Client: The target is quinol monooxygenase YgiN from Paracidovorax valerianellae, and its sequence is: MPLPMTMTAAHVLISFTARPEAATTFQALMAQVRHDLPAVPGCRSVRVFTQHDDPCKVTLLETWASVAAHQAHIAQVVSSGAWDALAAHLSEAPESRYLNEMAD
The binder is a nanobody, numbered straight along its chain, and its starting sequence is: QVQLVESGGGLVQTGGSLRLSCAASGRTSDISAIGWFRQAPGKEREFVSSIYWSSGTAFYANSVKGRFTISRDNAKNTVYLQMNSLKAEDTAVYYCAAVPPHYTTINRESGYDYWGQGTQVTVSS

Predicted structure:
Amino acid sequence: MPLPMTMTAAHVLISFTARPEAATTFQALMAQVRHDLPAVPGCRSVRVFTQHDDPCKVTLLETWASVAAHQAHIAQVVSSGAWDALAAHLSEAPESRYLNEMAD
Amino acid sequence: QVQLVESGGGLVQTGGSLRLSCAASGRTSDISAIGWFRQAPGKEREFVSSIYWSSGTAFYANSVKGRFTISRDNAKNTVYLQMNSLKAEDTAVYYCAAVPPHYTTINRESGYDYWGQGTQVTVSS
Repeated sequence: MPLPMTMTAAHVLISFTARPEAATTFQALMAQVRHDLPAVPGCRSVRVFTQHDDPCKVTLLETWASVAAHQAHIAQVVSSGAWDALAAHLSEAPESRYLNEMAD
Repeated sequence: QVQLVESGGGLVQTGGSLRLSCAASGRTSDISAIGWFRQAPGKEREFVSSIYWSSGTAFYANSVKGRFTISRDNAKNTVYLQMNSLKAEDTAVYYCAAVPPHYTTINRESGYDYWGQGTQVTVSS
């Protein structure tokens, strides 16, 4: 009887703080990311949140097939120059963390 | 694959200035950002400033904003940290470090794979 193959999903929380004058443009960019990211190999889902009382703050919760899949995507975004273009909208360095989902 | 060498440290009086350099060599295509970190005796290493290699977009720790300026000269593969209005609490060993292309966290040392040996900055009155 073959054993089931299990991939270890990667959950990523990513937080951005846009410059006030770039907030609207950055939210439009993040809406485009929300639309496009699910088509990237290994991306399973993305949710994008704006902070209740601060339009400069945007948080993404992404699920990827693996850490390796997420890192491959990030390497492509960095090498293409797209990450630097995104970061030009920011007033603070972006923050990202891999998360473990609590089981229940 | 990437080597980083800091220079420009030394002894300076309170209110003075120093300029640190971080020269990168080797496979510099493996660099997406350069960061400066510092470690005072008995303290954890802390973030100072970072800069994206391609765009030059820069970030600063709150304790150094307005006093320190990070810049890059990609033709020389060198990043600079201009430190003005130095204070006693700026005394530390300063390290430059490089983030590889598949990491995007540039304000914490965990994203940095390549590190220099450090240069001492001592601020005295």
Where do the two meet?

Consultant: The structures and the binding outcomes here are all computed, not measured. In the starting model, the binder's second and third loops (CDR2 and CDR3) do the work. In CDR2, Tyr52 packs against target Trp83 and Ala87 and hydrogen-bonds to Trp83, Ser55 sits on target Asp84, and Phe59 covers the target loop from Leu90 to Ala93. In CDR3, His102 touches target Gln71, Thr104 packs on Trp83, Thr105 hydrogen-bonds to Ser96, Asn107 reaches Ala93 and Glu95, and Arg108 forms a salt bridge with Glu95. So the site mixes greasy and aromatic surface with acidic spots.

Client: If you tried Ser32Asn/Arg108Ser in the binder, what outcome for binding would you anticipate?

Consultant: Essentially no change is predicted, so the starting design remains the running best. In CDR1, Asn32 packs on target Val78, which Ser32 only grazes. In CDR3, Ser108 loses the salt bridge to target Glu95 and finds no steady partner. Arg108 also sits near target Arg97, a like charge, which may be why losing it costs so little.

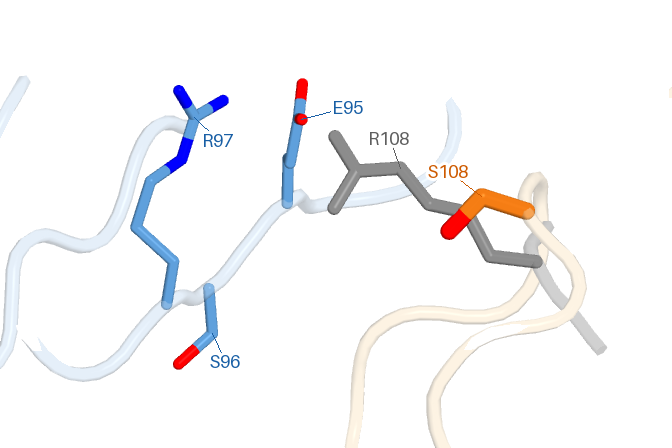
Arg108Ser in the binder, with the old side chain in gray, the new one in orange, and target Glu95, Ser96 and Arg97 in blue. Each close-up shows one of several predicted models, with close polar atoms joined by dashes; the discussion ignores those that don't recur across predictions.

Client: Does Tyr52Trp/His102Trp/Asn107Ser/Arg108Trp reduce the binder's affinity for the target?

Consultant: Yes, the prediction is that it reduces it, and the running best stands. Tyr52 gives up its place on target Trp83 and Ala87, His102 its contact with Gln71, Asn107 its hydrogen bond to Glu95, and Arg108 its salt bridge. The variant has no reliable modelled placement, so its new contacts are unknown. Three bulky tryptophans at once may simply not fit.

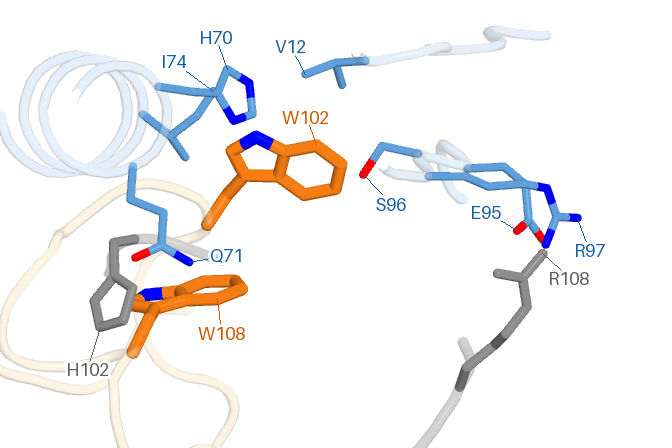
His102Trp and Arg108Trp, laid onto the earlier design's pose, near target Val12, His70, Gln71, Ile74, Glu95, Ser96 and Arg97.

Client: What does Thr57Ser/Phe59Arg/Tyr103Gly/Arg108Tyr do to the strength of the complex?

Consultant: It weakens it, by prediction, so nothing is carried forward. Phe59 is the main contact at stake, lying over target Leu90, Ser91, Glu92 and Ala93. Thr57 and Tyr103 make only light contact, with Ala87 and Ala88 and with Gln71 and Ile74 respectively, while Arg108 holds Glu95. The model cannot place the variant with confidence. A charged arginine probably cannot replace phenylalanine's aromatic packing, though the four substitutions are not separated.

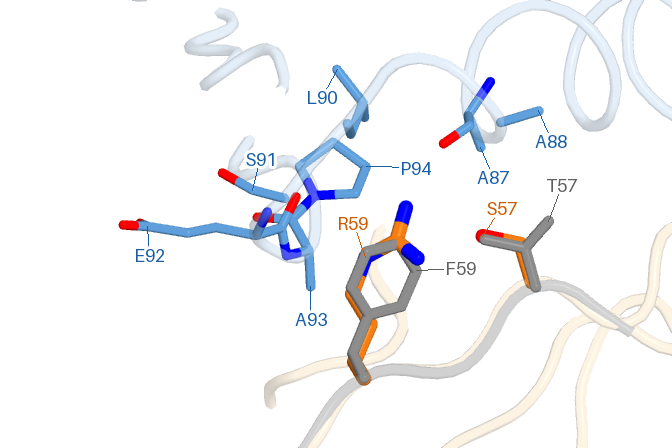
Thr57Ser and Phe59Arg, laid onto the earlier design's pose, near target Ala87, Ala88, Leu90, Ser91, Glu92, Ala93 and Pro94.

Client: If you tried Ser55Asp/Ile106Phe in the binder, what outcome for binding would you anticipate?

Consultant: A decline is predicted, and the running best is unchanged. Ser55, in CDR2, packs on target Asp84 and hydrogen-bonds to it through its own backbone. Ile106, in CDR3, makes only slight contact with Ala93. No dependable pose shows what replaces these contacts. Asp55 would bring a negative charge up to the negative Asp84, a likely source of repulsion, but the share owed to Phe106 is unknown.

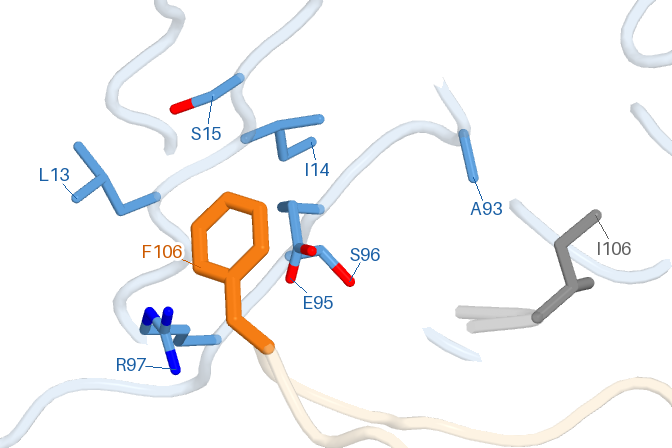
Ile106Phe, laid onto the earlier design's pose, near target Leu13, Ile14, Ser15, Ala93, Glu95, Ser96 and Arg97.

Client: Does Thr104Asn/Asn107Ile reduce the binder's affinity for the target?

Consultant: Yes, it is expected to reduce it, so the running best keeps its sequence. Thr104 packs on target Trp83, while Asn107 packs on Ala93 and hydrogen-bonds to Glu95. The variant's own contacts cannot be read from an uncertain model. Isoleucine's side chain cannot form a hydrogen bond, so the link to Glu95 is probably lost, but Thr104Asn may matter too.

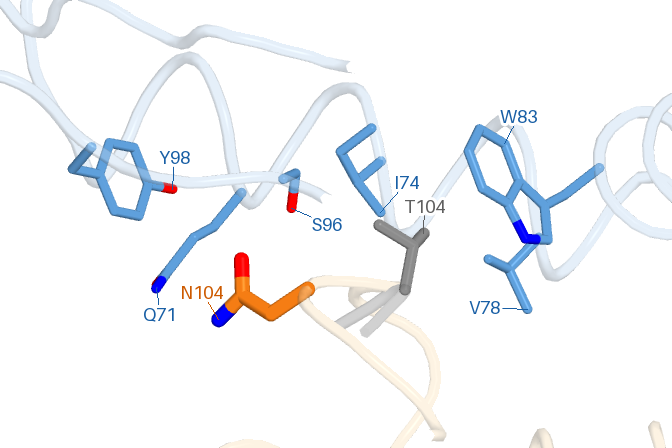
Thr104Asn, laid onto the earlier design's pose, near target Gln71, Ile74, Val78, Trp83, Ser96 and Tyr98.

Client: What does Thr105Asn/Arg108Gln do to the strength of the complex?

Consultant: It strengthens it, according to the prediction, and both substitutions enter the running best. Thr105 has one hydrogen bond to target Ser96. Asn105 packs on Glu95, its side chain bonds to the backbone of Ser96, and its backbone pairs with that of Pro94. Gln108 keeps only a light touch on Glu95 in place of the salt bridge. Nearby, Tyr103 now packs on Val78 and Trp83, and Thr104 bonds to Ser96, while Tyr52 and Asn107 lose their hydrogen bonds and His102 leaves Gln71. Asparagine's extra polar group plausibly helps, but the pair is not separated.

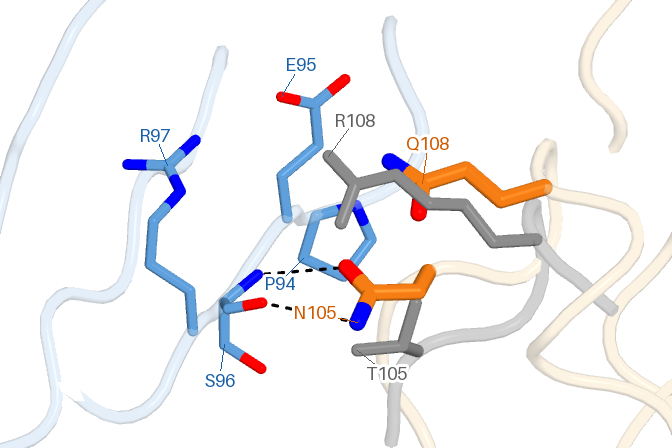
Thr105Asn and Arg108Gln near target Pro94, Glu95, Ser96 and Arg97.

Client: If you tried Ser54Tyr/Asn107Leu in the binder, what outcome for binding would you anticipate?

Consultant: A large decline is predicted, and neither substitution is kept. In the running best, CDR2's Ser54 hydrogen-bonds to target Asp84, and Asn107 packs on Ala93. The variant has no trustworthy pose. Tyrosine is far larger than serine and may crowd the spot beside Asp84, although Asn107Leu could share the blame.

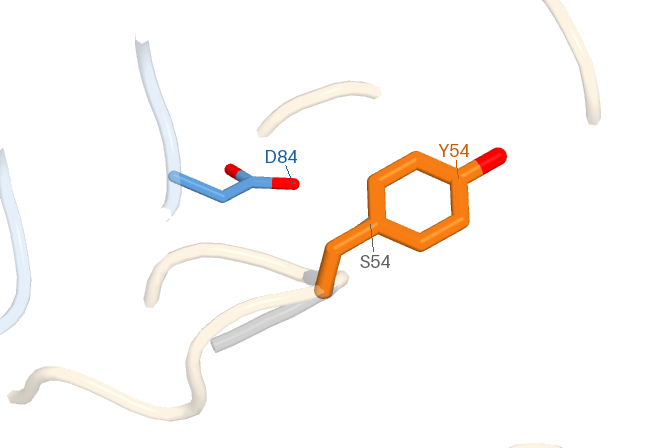
Ser54Tyr, laid onto the earlier design's pose, near target Asp84.

Client: Does Tyr52Arg/Ser54Trp/Phe59Leu/Tyr103Arg reduce the binder's affinity for the target?

Consultant: Yes, the predicted drop is large, and the running best holds. Tyr52 packs on target Trp83, Ala87 and Pro94, Ser54 bonds to Asp84, Phe59 covers residues 90 to 93, and Tyr103 rests on Val78 and Trp83. Where the new side chains go is unclear. Three aromatic residues disappear from a largely nonpolar surface, which probably hurts, but no single substitution can be singled out.

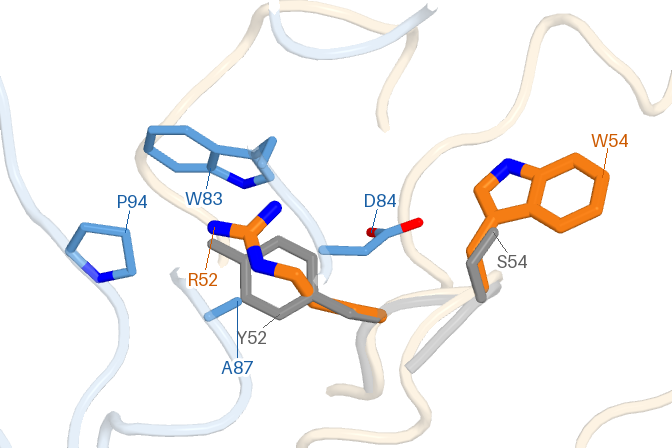
Tyr52Arg and Ser54Trp, laid onto the earlier design's pose, near target Trp83, Asp84, Ala87 and Pro94.

Client: What does Thr57Ile/Pro101Tyr/Thr104Tyr/Glu109Ala do to the strength of the complex?

Consultant: It strengthens it greatly, by prediction, and all four substitutions join the running best. Thr104 packs on target Trp83, Pro94 and Ser96 and bonds to Ser96. Tyr104 spreads over Ile14, Phe16, Ile74, Trp83, Pro94, Glu95 and Ser96. Ile57 extends Thr57's contact with Ala87 to Ala88. Positions 101 and 109 have no steady target contact before or after. The hydrogen bonds from Tyr52 to Trp83 and from Asn107 to Glu95 return. Tyr104's large aromatic surface is the likeliest contributor, though it is not tested alone.

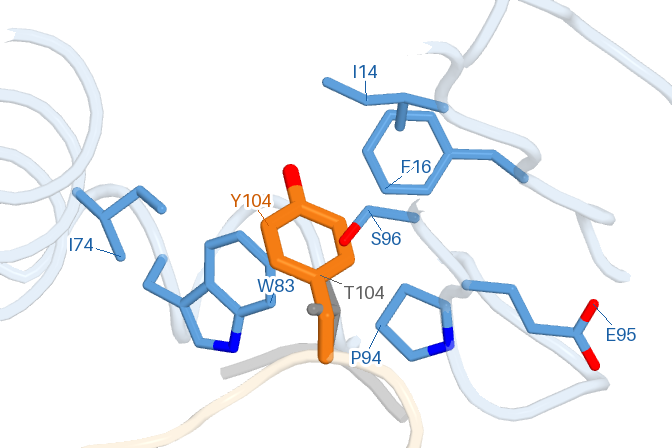
Thr104Tyr near target Ile14, Phe16, Ile74, Trp83, Pro94, Glu95 and Ser96.

Client: If you tried Tyr103Leu/Tyr104Ile/Asn105Ser/Asn107Arg in the binder, what outcome for binding would you anticipate?

Consultant: A steep decline is predicted, so the running best is untouched. This variant alters four contact residues in CDR3: Tyr103 on target Val78 and Trp83, Tyr104 across its broad patch, Asn105 bonded to Pro94 and Ser96, and Asn107 on Ala93 and Glu95. The model offers no firm view of the replacements. Leucine and isoleucine lack tyrosine's aromatic ring, a plausible part of the loss.

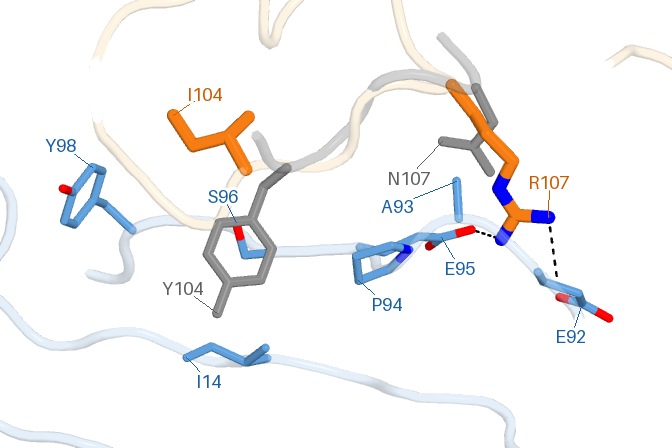
Tyr104Ile and Asn107Arg near target Ile14, Glu92, Ala93, Pro94, Glu95, Ser96 and Tyr98.

Client: Does Asn107Tyr/Gln108Phe reduce the binder's affinity for the target?

Consultant: Yes, sharply, in the prediction, and both substitutions are dropped. Asn107 packs on target Ala93 and hydrogen-bonds to Glu95, whereas Gln108 only brushes Glu95. The new contacts are unresolved. Two bulky rings may be too large for this edge of the site, with Asn107 having more to lose.

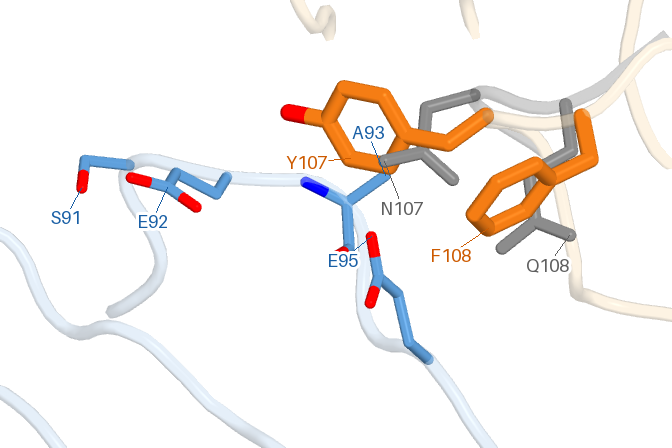
Asn107Tyr and Gln108Phe, laid onto the earlier design's pose, near target Ser91, Glu92, Ala93 and Glu95.

Client: What does Tyr52Leu/Ser55Thr do to the strength of the complex?

Consultant: It weakens it greatly, by prediction, leaving the running best as it is. Here the new contacts are visible. Tyr52 packs on target Trp83 and Ala87 and bonds to Trp83, but Leu52 only skims Asp84 and Ala87. Thr55 still packs on Asp84, as Ser55 does. Ser54 gains a bond to Asp84 and Ile106 packs on Ala93, yet Tyr104 loses Phe16, Trp83 and Glu95. Losing Tyr52's ring and hydroxyl is the likelier cause, since position 55 keeps its contact.

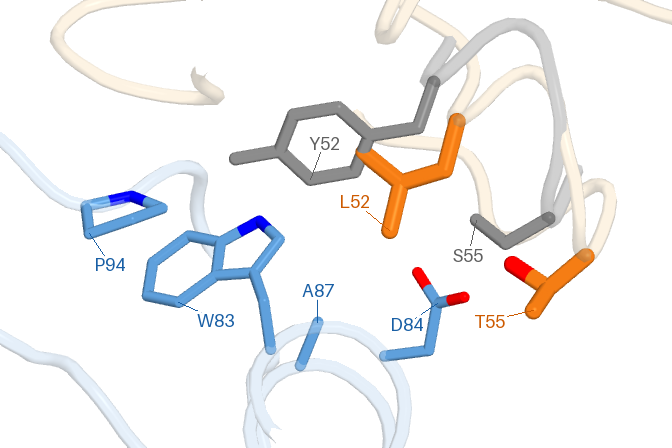
Tyr52Leu and Ser55Thr near target Trp83, Asp84, Ala87 and Pro94.

Client: If you tried Pro100Leu/His102Glu in the binder, what outcome for binding would you anticipate?

Consultant: An improvement is predicted, and both substitutions are carried forward. Both positions lie in CDR3, and neither has a steady target contact before or after. The contacts therefore do not explain the gain, and the two substitutions cannot be told apart.

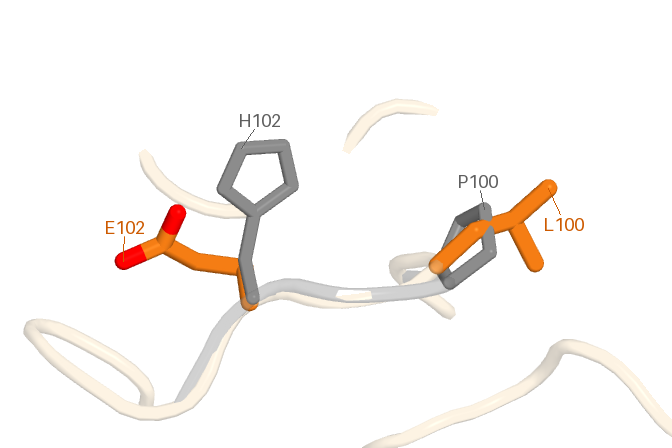
Pro100Leu and His102Glu in the binder, with no target residue close enough to be drawn.

Client: Does Phe59Trp/Tyr104Asp reduce the binder's affinity for the target?

Consultant: Yes, a severe reduction is predicted, and the running best stays put. Phe59 covers target residues Leu90 to Pro94, and Tyr104 spans the patch from Ile14 to Ser96. No confident structure shows the variant's contacts. Asp104 would swap a broad ring for a small negative chain near the negative Glu95, a poor match on both counts, while the effect of Trp59 remains open.

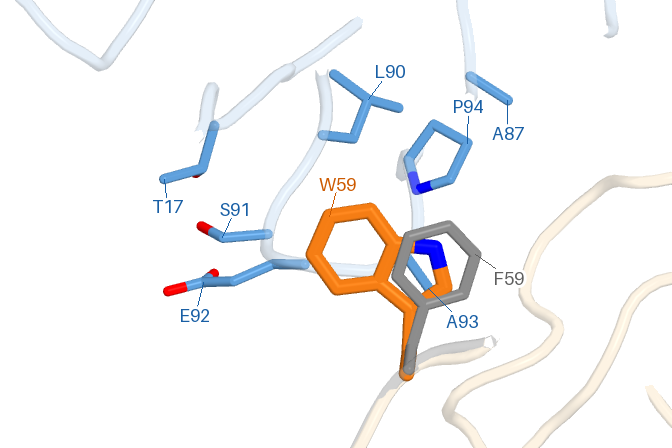
Phe59Trp, laid onto the earlier design's pose, near target Thr17, Ala87, Leu90, Ser91, Glu92, Ala93 and Pro94.

Client: What does Tyr52Val/Phe59Trp/Tyr104Leu/Asn107Tyr do to the strength of the complex?

Consultant: It is predicted to weaken it greatly, and none of the four is adopted. Tyr52 holds target Trp83 and Ala87, Phe59 the 90 to 94 loop, Tyr104 its wide patch, and Asn107 Ala93 and Glu95. The replacements cannot be placed reliably. Valine and leucine lack the rings and hydroxyls of the two tyrosines, which probably contributes.

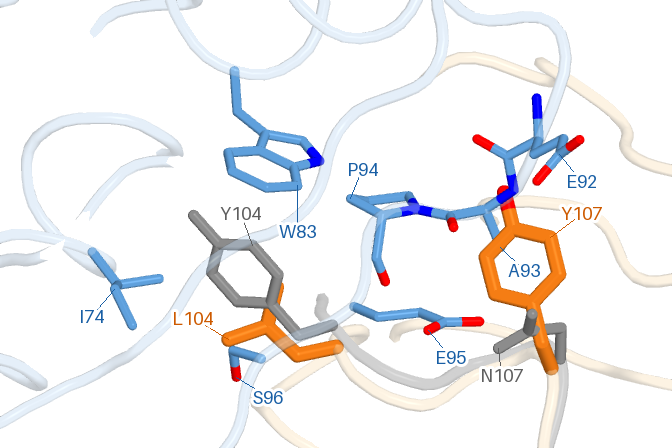
Tyr104Leu and Asn107Tyr, laid onto the earlier design's pose, near target Ile74, Trp83, Glu92, Ala93, Pro94, Glu95 and Ser96.

Client: If you tried Phe59Val/Asn105Gln in the binder, what outcome for binding would you anticipate?

Consultant: A marked decline is predicted, so the running best is kept. The binder settles in a different pose. Val59 packs on target Ala75 instead of the 90 to 94 loop, and Gln105 packs on Trp83 and Ala93 instead of bonding to Pro94 and Ser96. Valine is probably too small to cover the loop as phenylalanine does, but either substitution could drive the shift.

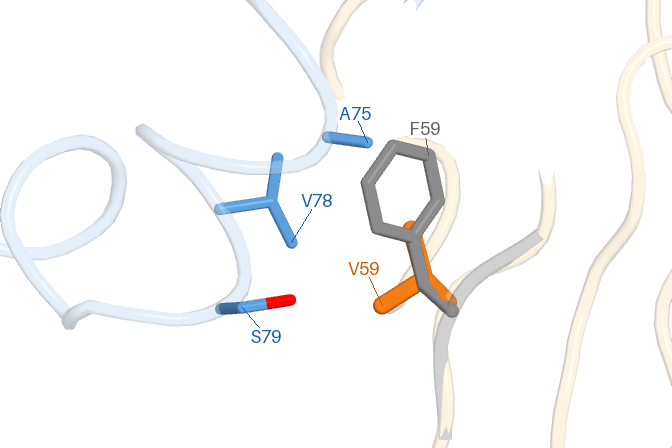
Phe59Val, with the old binder laid onto the new pose, near target Ala75, Val78 and Ser79.

Client: Which design comes out best overall?

Consultant: The one carrying Thr57Ile, Pro100Leu, Pro101Tyr, His102Glu, Thr104Tyr, Thr105Asn, Arg108Gln and Glu109Ala, predicted to bind far better than the start. Its sequence is: QVQLVESGGGLVQTGGSLRLSCAASGRTSDISAIGWFRQAPGKEREFVSSIYWSSGIAFYANSVKGRFTISRDNAKNTVYLQMNSLKAEDTAVYYCAAVLYEYYNINQASGYDYWGQGTQVTVSS

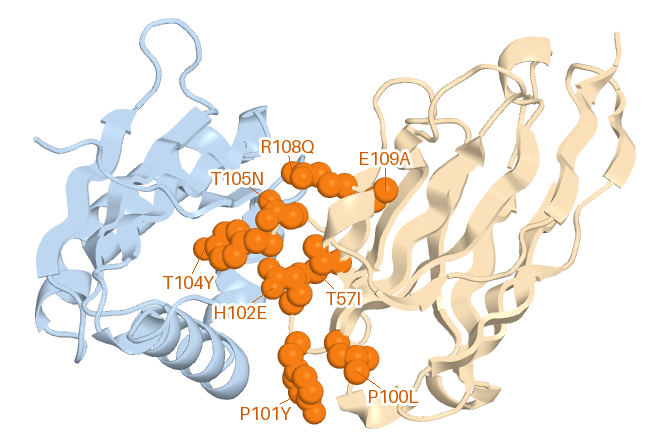
The whole final complex, with the target in pale blue, the binder in pale orange, and the side chains that differ from the start as orange spheres.

Client: So what does this target want from a binder?

Consultant: The predictions favor aromatic side chains over its nonpolar surface: Tyr52 on target Trp83 and Ala87, Phe59 on the loop from Leu90 to Pro94, Tyr103 on Val78 and Trp83, and above all Tyr104 across Ile14, Phe16, Ile74 and Trp83. Every replacement tried at 52, 59 or 103 sits in a losing variant, as does every later change to Tyr104, though always alongside other substitutions. At the polar edge, they favor asparagine at 105, for Pro94 and Ser96, and at 107, for Ala93 and Glu95. Near Asp84, they favor a small Ser54 and a small, uncharged residue at 55, with Ile57 beside them on Ala87 and Ala88. The salt bridge from Arg108 looks dispensable.

What to avoid, with the same caution about combined substitutions, is aliphatic or charged residues in place of those aromatics, bulk at 54 or 107, and negative charge facing Asp84 or Glu95. The gain from Pro100Leu/His102Glu is a reminder that some predicted improvements come without any contact to explain them.